The target was the outer-membrane lipoprotein LolB from Vibrio.

Target sequence: MVKHFRSIFLLLVGTLFLHGCATIDSTTNVEWQTHQQRLATIQDYRANGKLGYIAPEQRQSLNFQWAHSPTLTHLRMTTFLGQTALNLKSTLDGASVETYDDQTFYASSPEALIKQLTGLNIPVEQLNDWMLGRPTQADDYQLNQTNTLASLTKQVGAQVWQLNYASYQDVLIDGIALPLPKKMKLIQGDISINIIISKWNTNQ

Starting minibinder sequence: SEEELRALEREERAFNAAIAMIRRKLRENQRGIERAERSGAGRAKLSLWINEVEKLAFKKLLEMALEYRAQVRREIAEVRQ

Structure prediction before any mutation:
């Protein structure tokens, strides 16, 4: 039994230093307005993947689980061992975050909570739609060659946010392909957040 | 047996390599903590938070790797007797 766990442990460590769980990039062409209408029908979804934080002072990566419904937004960030780094929940009554050291913080909104913890004015409400490739309330946006969203910008106070959609993946909904974001880069000032989504789940 | 000993020695070398990789990651993580402390940026708290969580995870991984290597070394000693 212990020898069996030793082999599993070595495999685990080996995979921590490997990259490349490949999904196939979408080449599906869409019609912009029809595509946006189809995306708007998604009221409940989950996205799982990796989040890379890049700043002049550091580079870090964590796993994330993002879940959204009309009554709940839930972000959980975890280490490779499954330890919770951050567990943020937002409901109609407010927002809370649980930290890795068992502290809980509350605020009236997830934006206020993130501002308190990071100093960043992240537009969380819009992120619920931006994650699907909808440019809700963006100041400007551009389309790519397949007519999905390529980029958007949004000013929030003194901070200008840019989201670039580097690639899409086809998700089958009722047997029909729907291109949903795969690789995104969120940029503000000298920081960026790489978002790689490995799994979409839409409640259908 | 001689085959058993060679297998155990290969396993010990694998753990040595894993431990070296984990220790390198911990050094990189510690340098990240030091850079974030020097920067004084408002977002440095997030950087420190992420580094502390990651440090806890890799320290646990190192502890496990060291214990497994100690076990392999004990088995090597038993086989050589």
């Amino acid at each position: 039994m212990v020898k069996h766990f030793r082999s599993i442990f070595l495999l685990l460590v080996g995979t921590l230093f490997l990259h490349g769980c490949a999904t196939i990039d979408s080449t599906t062409n869409v019609e912009w307005q029809t595509h946006q209408q189809r995306l708007a029908t998604i009221q409940d979804y989950r996205a799982n993947g990796k989040l890379g934080y890049i700043a002049p002072e550091q580079r870090q990566s964590l796993n994330f689980q993002w879940a959204h419904s009309p009554t709940l937004t839930h972000l959980r960030m975890t280490t490779f061992l499954g330890q919770t780094a951050l567990n943020l929940k937002s409901t109609l009554d407010g927002a809370s975050v649980e930290t890795y050291d068992d502290q809980t913080f509350y605020a009236s909104s997830p934006e206020a909570l993130i501002k308190q913890l990071t100093g960043l004015n992240i537009p969380v409400e819009q992120l619920n739609d931006w994650m699907l490739g909808r440019p809700t309330q963006a100041d400007d946006y551009q389309l790519n060659q397949t007519n999905t969203l390529a980029s958007l910008t949004k000013q929030v106070g003194a901070q200008v946010w840019q989201l670039n959609y580097a690639s899409y993946q086809d998700v089958l909904i009722d047997g029909i392909a729907l291109p949903l974001p795969k690789k995104m880069k969120l940029i503000q000032g000298d920081i960026s957040i790489n978002i790689i989504i490995s799994k979409w789940n839409t409640n259908q | 047996s001689e085959e058993e000993l060679r297998a155990l020695e290969r396993e010990e070398r694998a753990f040595n390599a894993a431990i070296a990789m984990i220790r390198r990651k911990l050094r990189e993580n510690q340098r990240g903590i030091e850079r974030a402390e020097r920067s004084g940026a408002g977002r440095a708290k997030l950087s420190l938070w992420i580094n502390e969580v990651e440090k806890l995870a890799f320290k646990k991984l190192l502890e496990m790797a060291l214990e497994y290597r100690a076990q392999v070394r004990r088995e090597i000693a038993e086989v050589r007797q």

All structures and outcomes described here were computed, and none was confirmed by experiment.

## Mutant 1: N51Y

In the starting design, the first baseline, Asn51 on helix 2 formed a hydrogen bond with target Gln60. If N51Y went ahead, the prediction was that the baseline would be matched as a binder, so the mutation was not kept. Tyr51 lay against Gln60, and binder Lys25 reached target Phe17. This packing may have offset the hydrogen bonds lost at binder positions 51 and 47.

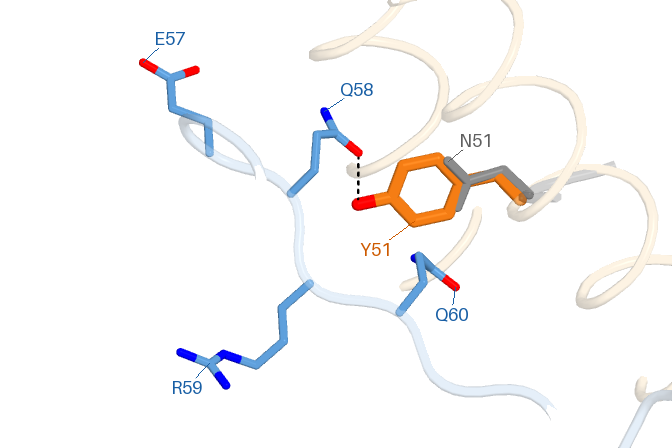
N51Y is shown with the old side chain in gray, the new one in orange, and target Glu57, Gln58, Arg59 and Gln60 in blue. Only one of the repeated predictions is pictured each time, with dashes for its possible hydrogen bonds; the discussion ignores those that don't recur across predictions.

## Mutant 2: I50V

Binder Ile50, on helix 2, rested against Gln60 and Leu62 on a target strand. Once I50V was introduced, the modelled interaction persisted essentially unaltered, and the baseline stood. Valine reached both residues, which suggested that isoleucine's extra carbon contributed little.

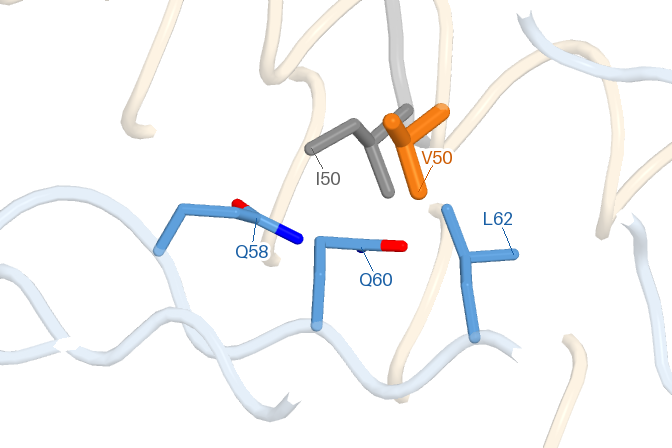
I50V is shown beside target Gln58, Gln60 and Leu62.

## Mutant 3: W49N

Trp49, on binder helix 2, contacted target Thr99, Tyr100 and Leu117. W49N against the baseline was a tie in predicted binding, and tryptophan stayed. Asn49 kept the first two contacts, while binder Arg43 and Ser47 lost polar links to the target. The contacts did not explain why these losses were tolerated.

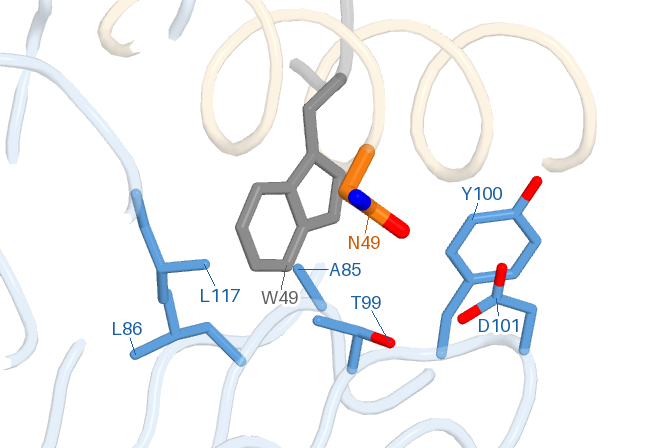
W49N is shown among target residues including Thr99, Tyr100 and Leu117.

## Mutant 4: I50H

I50H placed a polar ring where binder Ile50 had touched target Gln60 and Leu62. If it went ahead, the baseline was expected to be the better binder, so it was rejected. The mutant could not be placed reliably on the target, leaving no contacts to interpret. Histidine may have been too polar for a partly hydrophobic site.

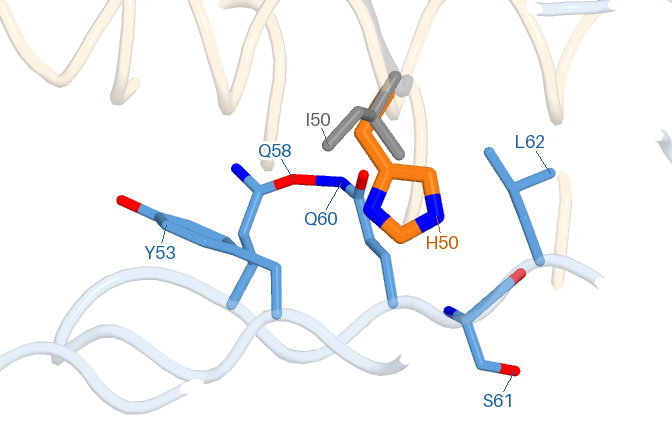
I50H is shown near target Tyr53, Gln58, Gln60 and Leu62.

## Mutant 5: M21R

Met21, on binder helix 1, leaned on target Phe17. Once M21R was introduced, the predicted interaction strengthened, and this mutant became the baseline. Arg21 still touched Phe17, and arginine can pair favorably with an aromatic ring. The benefit may instead have been indirect: among other changes, binder Arg35 replaced Arg43 in a salt bridge with target Glu57.

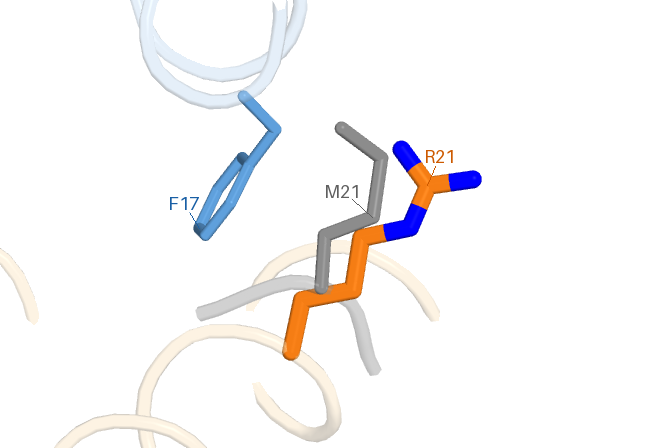
M21R is shown next to target Phe17.

## Mutant 6: R43H

Arg43, in the binder's loop, touched target Pro56, Asp190 and Ile191 and formed a salt bridge with Asp190. In predicted binding, R43H had the advantage over the baseline and was carried forward. His43 retained only the Ile191 contact, so its own contacts did not account for the gain. A shorter side chain may have let the adjoining helix settle differently.

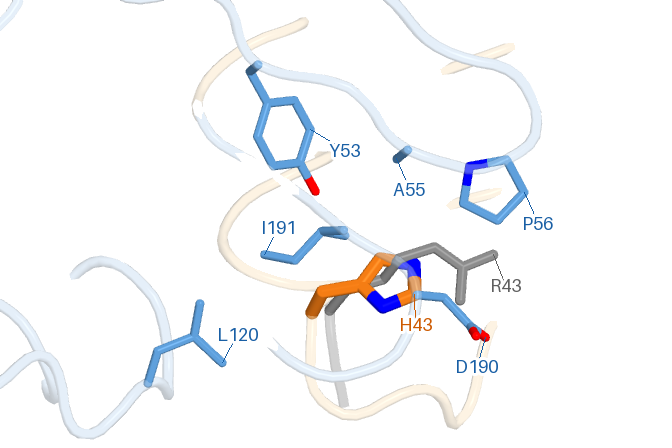
R43H is shown among target residues including Pro56, Asp190 and Ile191.

## Mutant 7: E54A

In the new baseline, Glu54 on helix 2 lay against target Gln60 and hydrogen-bonded to it. If E54A went ahead, the mutant was expected to bind about as well, and it was not adopted. Ala54 only grazed Gln60. The lost bond was probably worth little, as is common when water can supply an alternative partner.

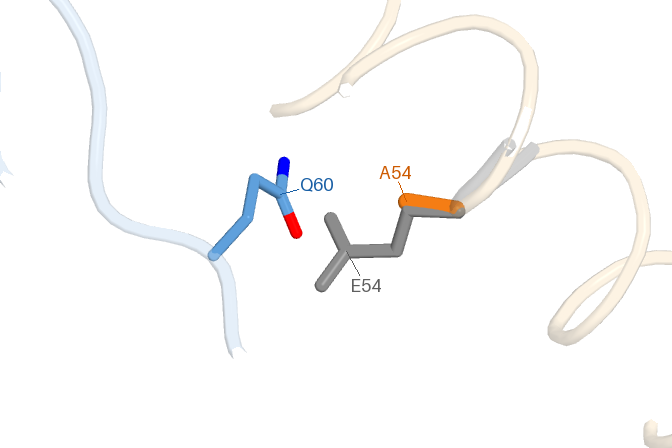
E54A is shown opposite target Gln60.

## Mutant 8: I50T and V53L

On binder helix 2, Ile50 now touched target Tyr53 and Gln60, while Val53 sat against target Ala85 and Tyr100. Once I50T and V53L were introduced together, the computed interaction weakened sharply, and both were discarded.

The binder shifted on the target. Thr50 met target Gln60, Leu62 and Thr79, and Leu53 added target Thr79 and Gln83 to its partners. Binder Arg35 lost its salt bridge, and binder Lys45 lost its links to target Gln116 and Thr118. Polarity at position 50, extra bulk at position 53, or both could have been responsible, since neither mutation was tried alone.

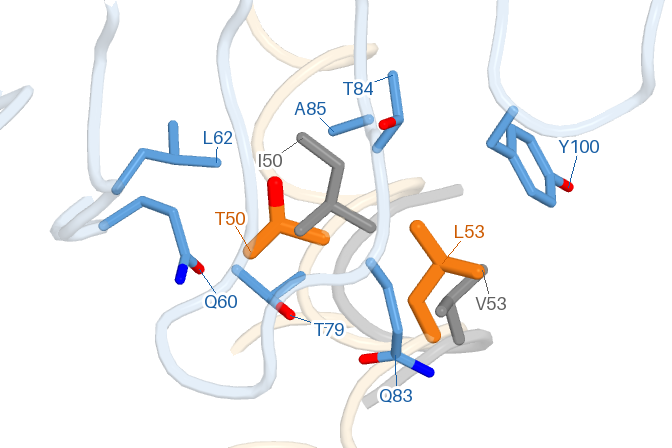
I50T and V53L are shown near target Gln60, Leu62, Thr79, Gln83, Ala85 and Tyr100, with the old binder laid onto the new pose.

## Mutant 9: Q71V

Gln71, late in binder helix 2, accepted a hydrogen bond from target Arg6. Q71V and the baseline came out level in predicted binding, so glutamine remained. Val71 scarcely reached Arg6, and binder Asn51 lost a hydrogen bond to target Gln58. Neither bond appeared to be essential.

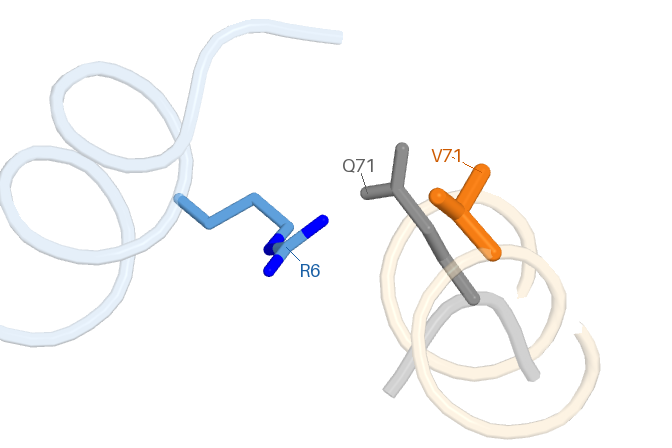
Q71V is shown beside target Arg6.

## Mutant 10: K45P

Binder Lys45 touched target Leu117 and Thr118 and donated a hydrogen bond to the backbone of Gln116. If K45P went ahead, the baseline was predicted to be equalled as a binder, and it was left in place. Pro45 contacted only Thr118. Proline usually disrupts helices, but this position near the start of helix 2 probably had little need for a backbone NH group.

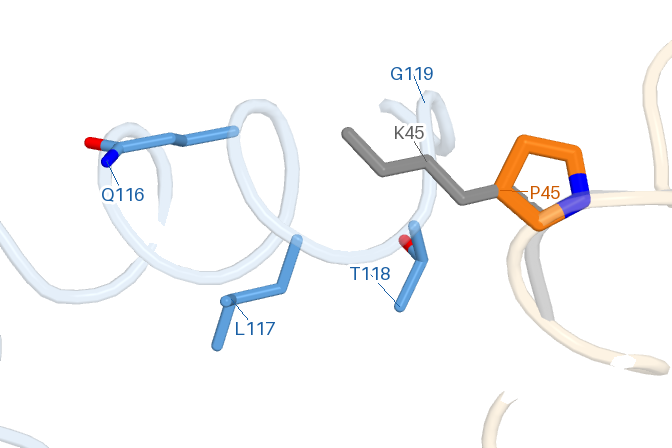
K45P is shown alongside target Gln116, Leu117, Thr118 and Gly119.

## Mutant 11: Y68L

Tyr68, on binder helix 2, lay against Arg6 and Phe9 of the target's N-terminal helix. Once Y68L was introduced, the predicted interaction held steady, and the mutation was not retained. Leu68 kept both contacts and added target Phe5, while binder Asn51 lost its bond to target Gln58. An aliphatic side chain apparently served here as well as a ring.

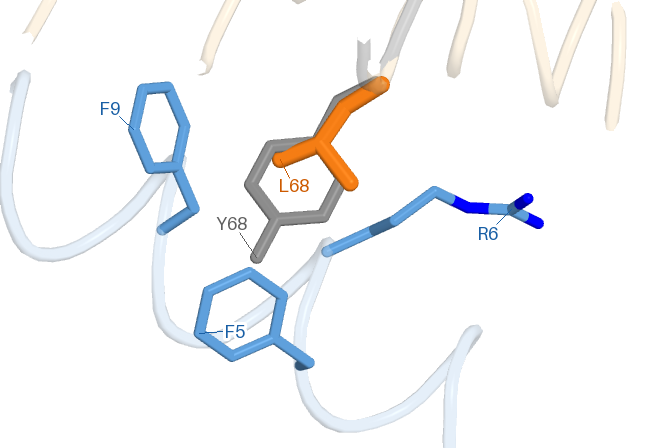
Y68L is shown against target Phe5, Arg6 and Phe9.

## Mutant 12: L61V

Leu61, on binder helix 2, nestled between Phe9 and Val13 of the target's N-terminal helix and Phe80 and Leu81 of a target loop. Between L61V and the baseline, the predicted advantage in binding went to the baseline, so leucine stayed. Val61 no longer reached Val13, and several polar contacts rearranged elsewhere. The shorter, beta-branched valine probably filled this hydrophobic cluster less well, and it is also less suited to a helix.

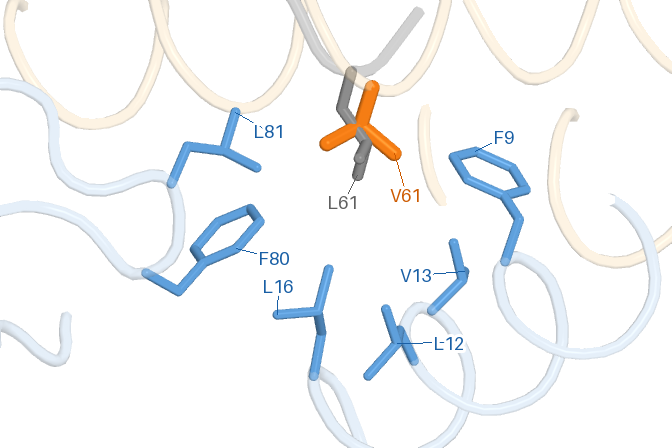
L61V is shown among target residues including Phe9, Val13, Phe80 and Leu81.

## Mutant 13: W49F and L56M

Binder Trp49 by now contacted target Leu62, Met77, Ala85, Leu86 and Tyr100, while Leu56, two turns along the binder helix, touched target Gln83 and Tyr100. If W49F and L56M went ahead, the baseline was predicted to be outperformed, so both were adopted. Phe49 met target Leu86, Thr99 and Tyr100, and Met56 kept leucine's partners. A smaller ring or a more flexible chain may have fitted better around Tyr100, but the two effects could not be separated.

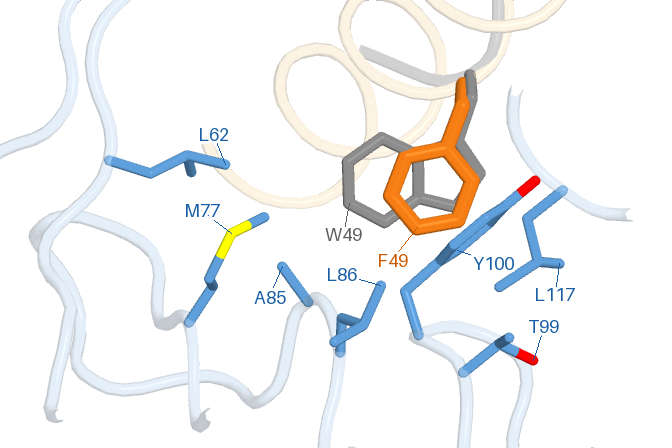
W49F is shown among target residues including Met77, Ala85, Leu86, Thr99 and Tyr100.

## Mutant 14: I50L and Q71E

Binder Ile50 touched target Tyr53 and Gln60, whereas binder Gln71 now only brushed target Arg6. Once I50L and Q71E were introduced, the modelled interaction remained much the same, and neither was kept. Glu71 formed a salt bridge with Arg6, but Leu50 touched only Tyr53, and binder Glu54 lost its hydrogen bond to Gln60. The gain and losses may have cancelled, or each may have been small.

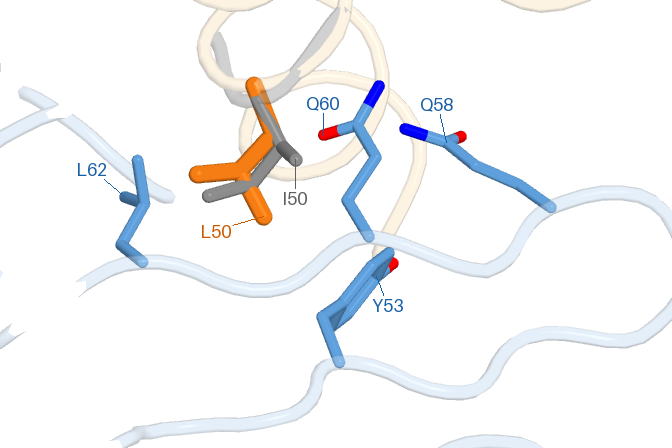
I50L is shown near target Tyr53, Gln58, Gln60 and Leu62.

## Mutant 15: A14G

Ala14, on binder helix 1, rested on target Leu10. A14G against the baseline was a draw in computed binding, and alanine was retained. Gly14 made almost no contact with Leu10, which suggested that the methyl group had added little.

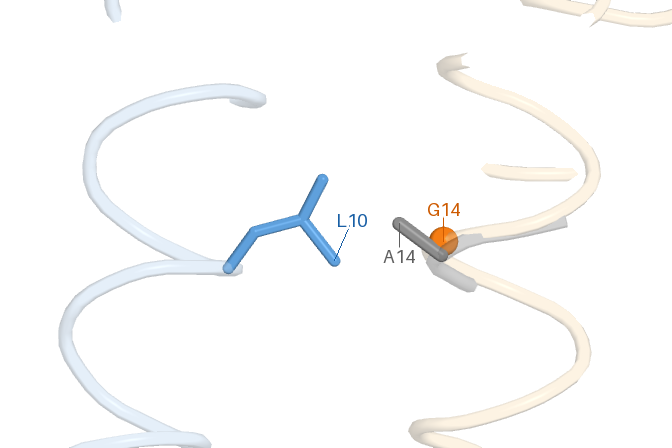
A14G is shown facing target Leu10.

## Mutant 16: A14W and Y68L

This mutant changed binder Ala14, which touched target Leu10, and binder Tyr68, which touched target Arg6 and Phe9. If A14W and Y68L went ahead, the baseline was expected to be matched, so it stood. Trp14 found no partner beyond Leu10, and Leu68 again added target Phe5. Since Y68L alone and A14G had also been neutral, position 14 seemed indifferent to side-chain size.

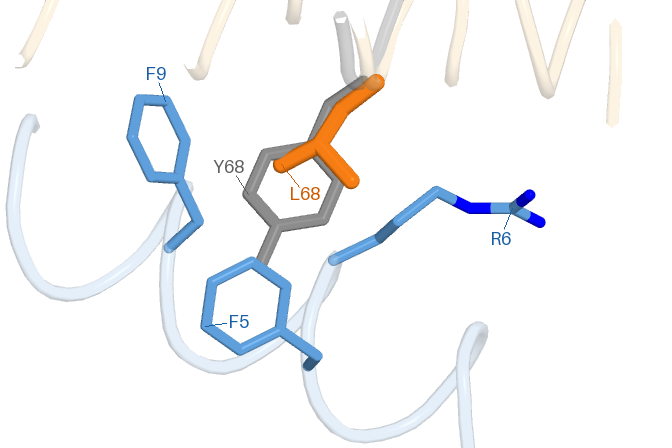
Y68L is shown with target Phe5, Arg6 and Phe9.

## Mutant 17: I50F

Binder Ile50 still lay against target Tyr53 and Gln60. Once I50F was introduced, the predicted interaction grew stronger, and the mutation was kept. Phe50 spanned Leu51, Tyr53, Gln60 and Leu62 on the target's strands. Binder Phe49 gained target Met77 and Ala85, and the backbone of binder Ser47 hydrogen-bonded to Tyr53, although binder Lys45 and Leu46 each lost a contact.

A large nonpolar ring probably covered this surface more fully than isoleucine, valine or leucine, without the polarity of histidine or threonine. Those variants had, however, been tried on differing baselines.

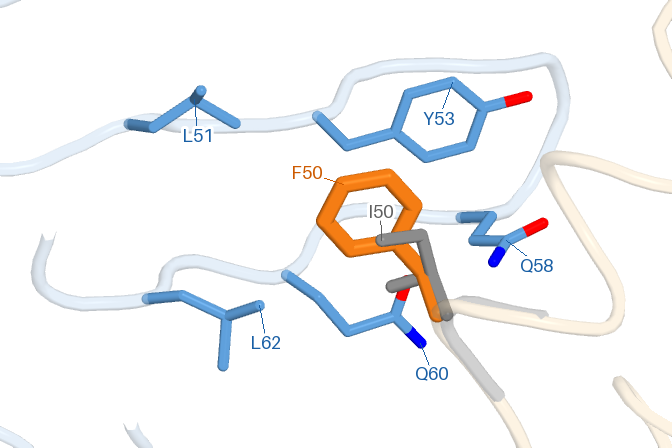
I50F is shown against target Leu51, Tyr53, Gln58, Gln60 and Leu62.

## The final design

The best design overall carried M21R, R43H, W49F, I50F and L56M. It was predicted to bind far better than the starting design, and its interface was modelled with confidence.

Final sequence: SEEELRALEREERAFNAAIARIRRKLRENQRGIERAERSGAGHAKLSLFFNEVEKMAFKKLLEMALEYRAQVRREIAEVRQ

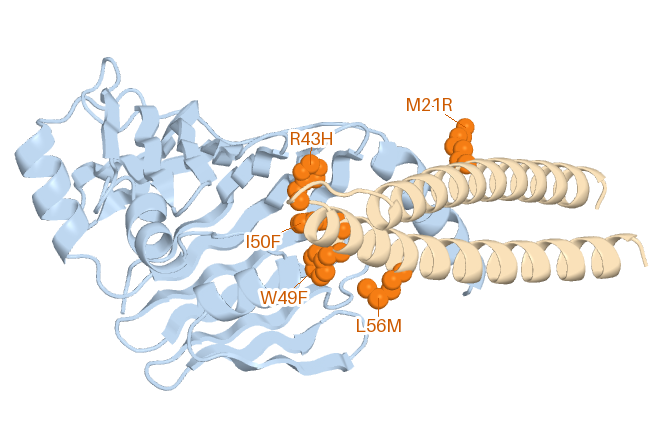
The final complex is shown with the target in pale blue, the binder in pale orange, and side chains that differ from the start as orange spheres.

The predictions favored a binder whose helix 2 presented a long hydrophobic face to LolB. Phenylalanine was preferred at position 50, over the target's strands, and leucine outperformed valine at position 61, between the target's N-terminal helix and its Phe80 loop. Binder Phe49 and Met56 were favored as a pair around target Tyr100, with binder Val53 retained between them. Outside this helix, arginine at 21 and histidine at 43 were preferred for less clear reasons, and Arg21 was no longer among the contacts in the final model.

Binder Glu11 and Glu75 formed salt bridges with target Arg6, and binder Arg35 formed one with target Glu57, but these residues were never varied. Binder positions 14, 45, 51, 54, 68 and 71 tolerated the substitutions tried without a predicted gain. The predictions argued against histidine at 50, against threonine there combined with leucine at 53, and against shortening Leu61 to valine.